The binder covers a largely nonpolar patch of anthranilate synthase component 2, made up of an alanine-rich helix at the end of the target chain and the loops and helical segments around it.

Target sequence: MTDDLGHGIGGRMRENGSVTESQRAPAEFGKRLIKCLVVDNYDSFTYNLVQFLGELGAELSVVRNDQATVDALLDTAPDRVVVSPGPCTPDDAGVSLEAMRRFPEAGIPTLGVCLGHQSLAQAFGGKVVRHVPVHGKTSPITHDGRGVYLGLPQDLTVGRYHSLVVAEDELPDCFEVAARGGDVIMGIRHRELPVEGVQFHPESVLTEHGMAMLAAFLAA

Starting binder: YKFIKDGNGVKVDVELDGKEYHVLLYVIDGELYSAFMYDKNGKEIKNLSEEVEDYLQEVFEEWKRENQ

Folding the sequences together gives this model.
Amino acid sequence: MTDDLGHGIGGRMRENGSVTESQRAPAEFGKRLIKCLVVDNYDSFTYNLVQFLGELGAELSVVRNDQATVDALLDTAPDRVVVSPGPCTPDDAGVSLEAMRRFPEAGIPTLGVCLGHQSLAQAFGGKVVRHVPVHGKTSPITHDGRGVYLGLPQDLTVGRYHSLVVAEDELPDCFEVAARGGDVIMGIRHRELPVEGVQFHPESVLTEHGMAMLAAFLAA
Amino acid sequence: YKFIKDGNGVKVDVELDGKEYHVLLYVIDGELYSAFMYDKNGKEIKNLSEEVEDYLQEVFEEWKRENQ
């Protein structure tokens, strides 16, 4: 006896009999789960990201940045790749630099979050520099309405927790700036490869429309 | 309906029970994968009922018919 009210499919559960809930099982929209590889940079936010992607119906594989080679990860044939937030710099983030280059070059849509975004810029010759520390803060962003920003309002609020940013004056020509928070690059997109990065955290409860951004990525 | 497609995303405005909504439909492999619904002020309508989800599936089927 399976019904949408009592089953924990996709983590969508009823709390009581009077609450109306979304009851579509993940498989009711399409029959194929998207295989999403997460390269985990040893960050506590990684599992919020994994949880949100799972709620959108992705089949997650999570591998720490030092647990496998990119060659081995390519052999698992993921449909999507996310490189997570993390401490430190891209130089200290295991395979993150290589992942941000090689998965998109293989045609696999790839998203870099925070450290992953910085790794994206650096993998193509950009520079990551120090910025005034942001402590549990939010910022409004402007964006280009494409990619992860499809249909989203301007000046939306995002959560940001970083002390490093991508330097605009050394951003490689292969990237366009997809989002800004004041003078800070908050999103970049490669002009030809299926890859973009966001400096902010779509998995943060402080980020407006973070689930829609991740859905847009999974549909890429 | 007036559909606007961008990649695998489709934007459409709908009227349901006399109110206007903005809808984002995400399509993977020709199937509706996920949908998001916003009121006219841009606020997300969360926890869509099964009736609304069925309605959004019908909107998606109309998009498919128009894009044959």

All structures and binding effects described here are computed predictions, not measurements. Each design mutates the working design, meaning the best binder so far.

Q: What happens with Val27 to Ile and Asp54 to Ala?

A: Computed binding is about level, and neither is kept. Either side chain at strand position 27 only grazes target Ala219, and helix position 54 has no lasting contact before or after.

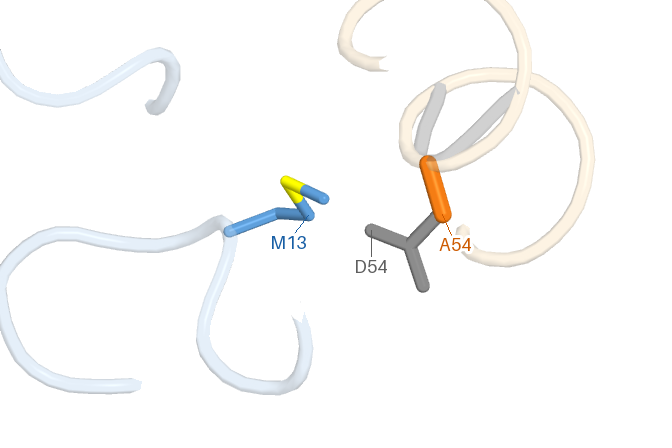
Asp54 to Ala near target Met13, with the old side chain gray, the new one orange and the target blue. Only one of the repeated predictions is pictured each time, with dashes for its possible hydrogen bonds; the discussion ignores those that don't recur across predictions.

Q: How do Leu32 to Phe and Asn47 to Leu fare?

A: The design underperforms badly in silico. Strand residue Leu32 lay against target Phe29 and shared a backbone hydrogen bond with target Gly30, while loop residue Asn47 brushed target Thr20 and Ser22. The mutant cannot be placed reliably, so neither mutation can be singled out.

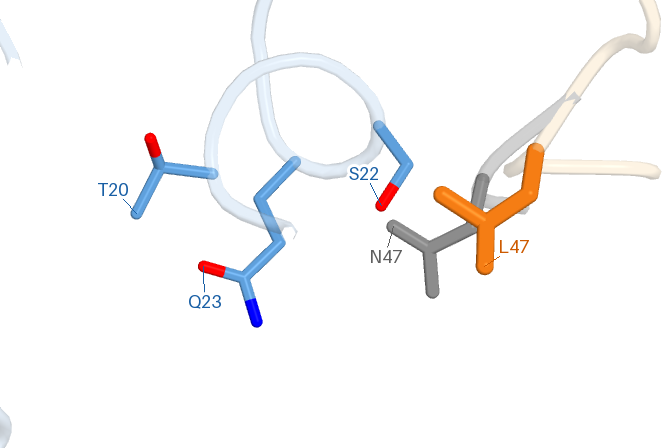
Asn47 to Leu, with target Thr20, Ser22 and Gln23.

Q: What about Tyr26 to Phe with Phe36 to Ile?

A: The predicted effect is negative. Both strand residues covered the target's terminal helix, Tyr26 over its Ala215, Ala216 and Ala219, and Phe36 over its Met211, Ala212 and Ala215. That cover may be disturbed, but the mutant's placement is too uncertain to tell.

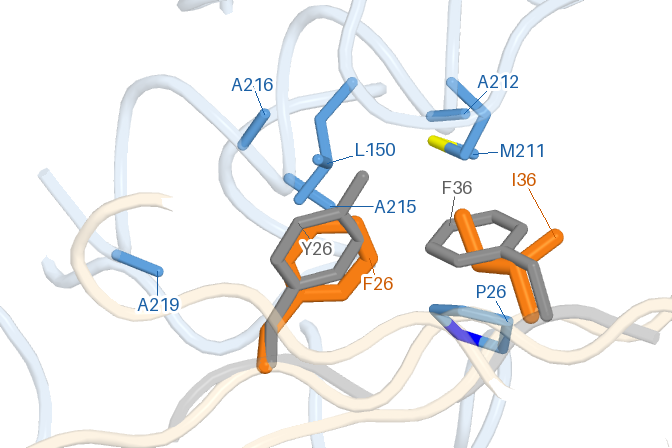
Tyr26 to Phe and Phe36 to Ile, with target Met211, Ala212, Ala215 and Ala219.

Q: What does Tyr33 to Ala do?

A: Computed binding goes up, and Ala33 joins the working design. The tyrosine reached from its strand to target Ile34 and Leu218 and hydrogen-bonded to the backbone of target Leu56. Alanine instead makes a backbone hydrogen bond with target Phe29, and binder Ile28 gains target Leu218. Less bulk may let the strand settle against the target.

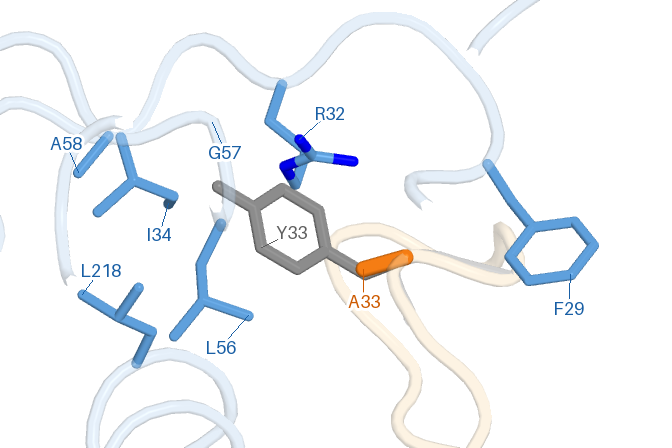
Tyr33 to Ala, with target Phe29, Ile34, Leu56 and Leu218.

Q: And Val27 to Tyr?

A: It scores above the working design and is carried forward. Like valine, tyrosine at this strand position only skims target Ala219, so the contacts do not explain the gain.

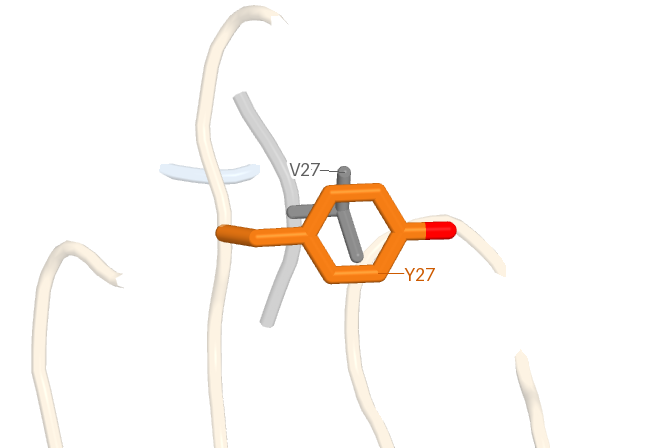
Val27 to Tyr, with no target residue close enough to draw.

Q: What follows from Ser49 to Asn?

A: The predicted effect is neutral, so Ser49 stays. This loop position extends its faint contact with target Val19 to target Met13 and Ser22, but the binder moves and its Glu53 loses a salt bridge to target Arg24.

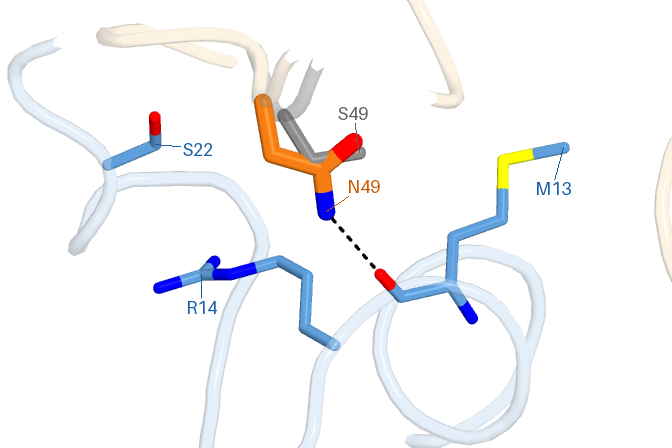
Ser49 to Asn, with target Met13, Arg14 and Ser22.

Q: How does Gly42 to Asp fare?

A: The modelled interface improves, and Asp42 is kept. The loop glycine hardly reached target His209, whereas aspartate rests on target Pro153. Adding a side chain here appears to outweigh a lost salt bridge between binder Glu50 and target Arg24.

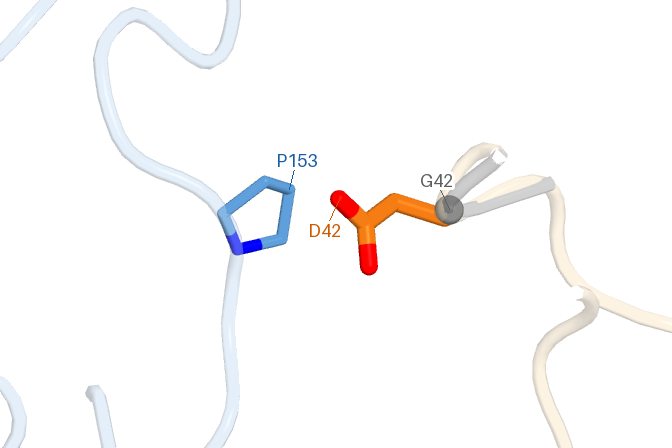
Gly42 to Asp, with target Pro153.

Q: What does Asp6 to Glu do?

A: Computed binding goes down. On the first strand, Asp6 fitted against target Arg146 and Leu150 and hydrogen-bonded to the backbone of target Gly147. Glutamate retains only target Leu150, and new hydrogen bonds elsewhere do not compensate. With charge unchanged, the extra length is the likely problem.

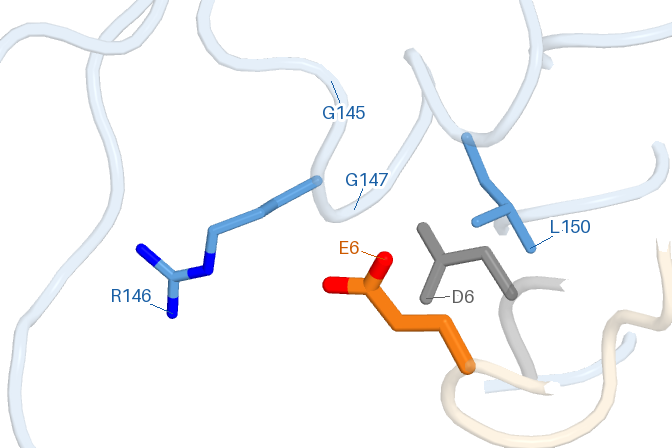
Asp6 to Glu, with target Arg146, Gly147 and Leu150.

Q: What happens with Tyr26 to Phe and Gln57 to Glu?

A: The pair scores about even and is not kept. Phenylalanine covers the same target alanines as tyrosine, suggesting that the hydroxyl is dispensable. Helix position 57 stays at the fringe of target Phe29.

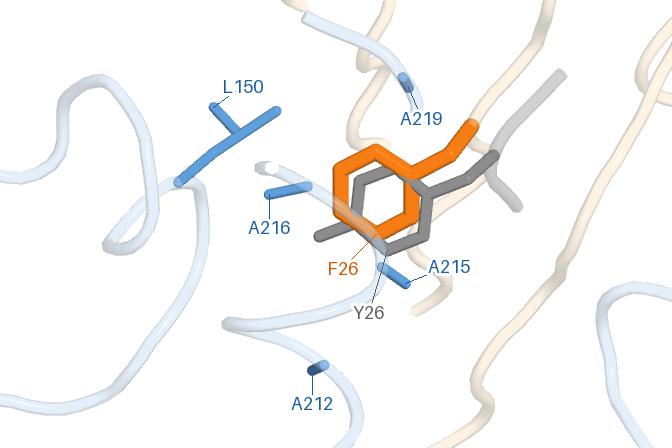
Tyr26 to Phe, with target Ala215, Ala216 and Ala219.

Q: And Asn47 to Asp?

A: Computed binding holds steady, and Asn47 remains. The loop gives up its backbone hydrogen bond and packing with target Ser22, and the binder also loses contacts with target Met13 and Val19. This early stretch of the target seems to contribute little.

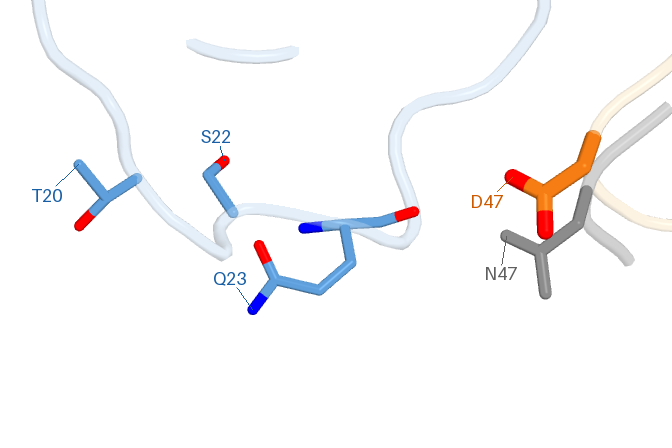
Asn47 to Asp, with target Thr20, Ser22 and Gln23.

Q: What follows from Leu24 to Phe?

A: The modelled interface deteriorates sharply. Leucine on the strand met target Leu150 and Gly151, while phenylalanine meets target Gly151 and Leu152 with the binder displaced. The ring is probably too bulky to lie close against this loop.

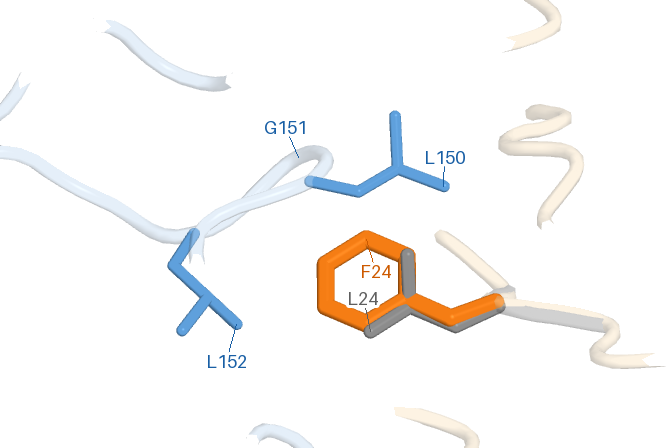
Leu24 to Phe, with target Leu150, Gly151 and Leu152.

Q: What about Glu51 to Tyr?

A: It roughly ties in silico and is set aside. The helix glutamate leaned on target Met13 and Arg14, while tyrosine finds no consistent partner, again suggesting that this region matters little.

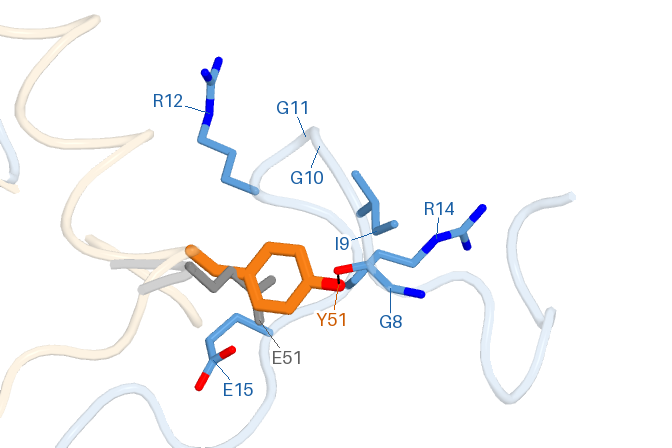
Glu51 to Tyr, with target Gly11, Arg12 and Arg14.

Q: How do Lys11 to Ala and Tyr26 to Phe fare?

A: Together they outperform the working design in silico, and both are adopted. Strand residue Lys11 pressed on target Gly151, whereas alanine only brushes that loop. Phe26 keeps the target alanines covered, and the repositioned binder gains a hydrogen bond from its Tyr38 to target His209. The earlier neutral design containing Phe26 points toward Ala11, but neither mutation is tested alone.

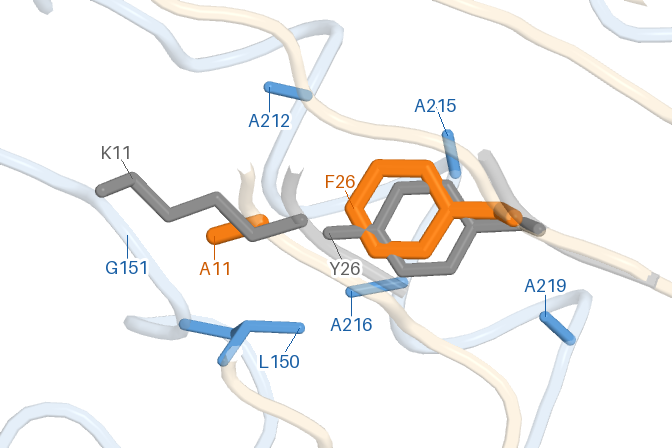
Lys11 to Ala and Tyr26 to Phe, with target Leu150, Gly151, Ala215 and Ala219.

Q: What about Lys40 to Glu with Glu53 to Lys?

A: There is little predicted effect, and neither is retained. Loop position 40 has no stable partner either way. Helix position 53 keeps target Phe29 and adds target Ala27, so its contact probably depends little on charge.

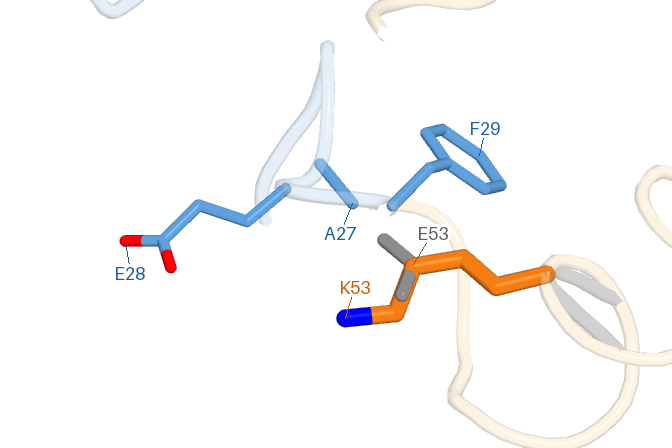
Glu53 to Lys, with target Ala27, Glu28 and Phe29.

Q: What does Ala11 to Phe do?

A: It scores far below the working design. The ring makes fuller contact with target Leu150 and Gly151, but binder Asp6 loses target Arg146 and Gly147, and binder His22 loses its hydrogen bond to the backbone of target Gly151. The added bulk seems to pry these polar contacts apart.

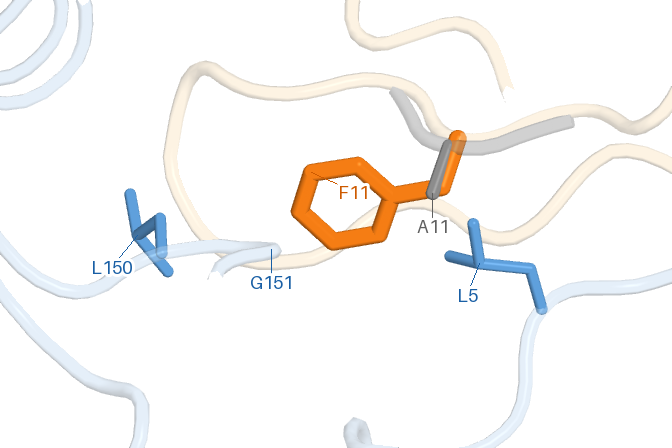
Ala11 to Phe, with target Leu5, Leu150 and Gly151.

Q: What happens with His22 to Thr and Ile28 to Glu?

A: The predicted effect is strongly negative. The shorter threonine lacks histidine's hydrogen bond to target Gly151. On the same strand, Ile28 touched target Ile34 and Ala219, while glutamate touches target Arg32 and Ile34, bringing charge to a partly nonpolar spot. Either mutation, or both, could be responsible.

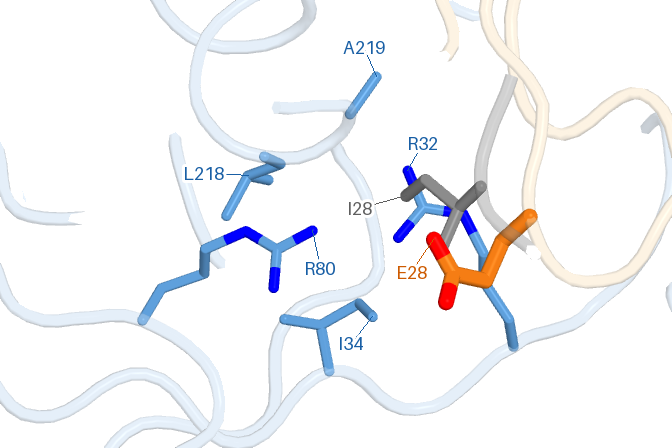
Ile28 to Glu, with target Arg32, Ile34 and Ala219.

Q: And Ser34 to Lys?

A: The modelled interface is about as good as before, and Ser34 stays. The strand serine grazed target Ala215, while lysine reaches target Leu56. Binder Ile28 and Ala33 also gain contacts, without evident benefit.

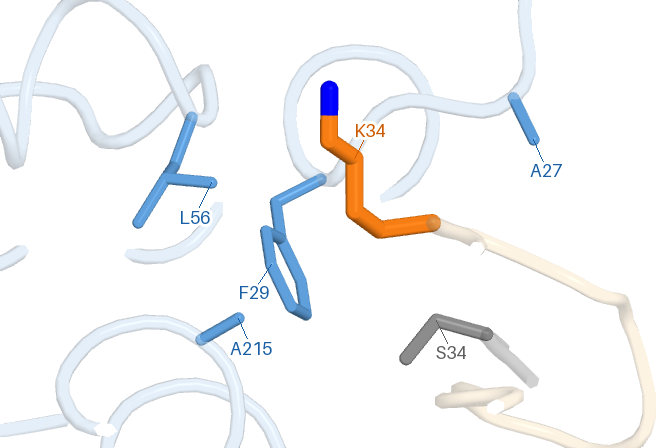
Ser34 to Lys, with target Phe29, Leu56 and Ala215.

Q: How does Glu51 to Asp fare?

A: Computed binding is essentially unchanged, so the working design stands. Neither acid at this helix position holds a contact with the target.

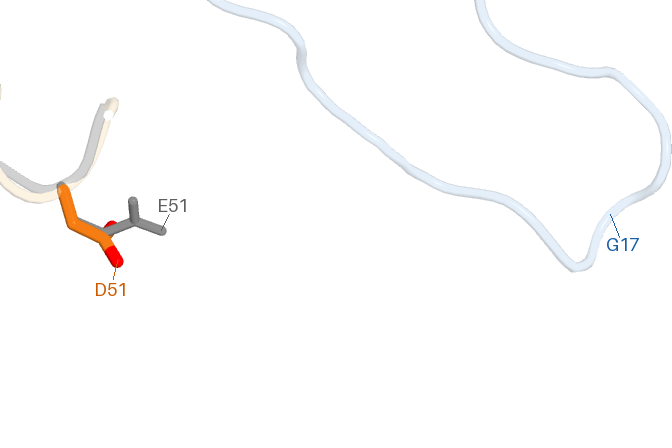
Glu51 to Asp, with target Gly17.

The best design overall carries Lys11 to Ala, Tyr26 to Phe, Val27 to Tyr, Tyr33 to Ala and Gly42 to Asp. It scores far above the start, with a confidently predicted interface.

Final binder: YKFIKDGNGVAVDVELDGKEYHVLLFYIDGELASAFMYDKNDKEIKNLSEEVEDYLQEVFEEWKRENQ

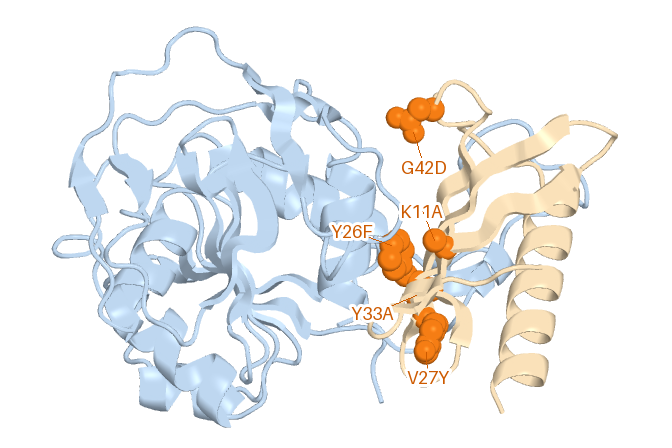
The final complex, with the target pale blue, the binder pale orange and side chains that differ from the start as orange spheres.

For this target, the predictions favor a nonpolar sheet face over the terminal helix. Aromatic rings at binder positions 26 and 36 cover the target's alanines and Met211, while aliphatic Ile28 and Leu32 meet target Ile34 and Phe29, respectively. Alanine is preferred to tyrosine at binder position 33, and tyrosine is favored at 27 for reasons the contacts leave open.

Polar groups border that face. Binder Asp6, His22 and Asn8 hydrogen-bond to the target backbone at Gly147, Gly151 and Ala219, respectively. Binder Tyr38 and Asp42 bond to target His209, and binder Asp29 pairs with target Arg32.

Opposite target Leu150 and Gly151, the predictions favor modest side chains, alanine at binder position 11 and leucine at 24. They argue against large rings at either site, against lengthening Asp6 and, less certainly, against shortening His22 or placing charge at 28. Contacts with the target's early stretch, around Met13 to Ser22, bring little predicted benefit.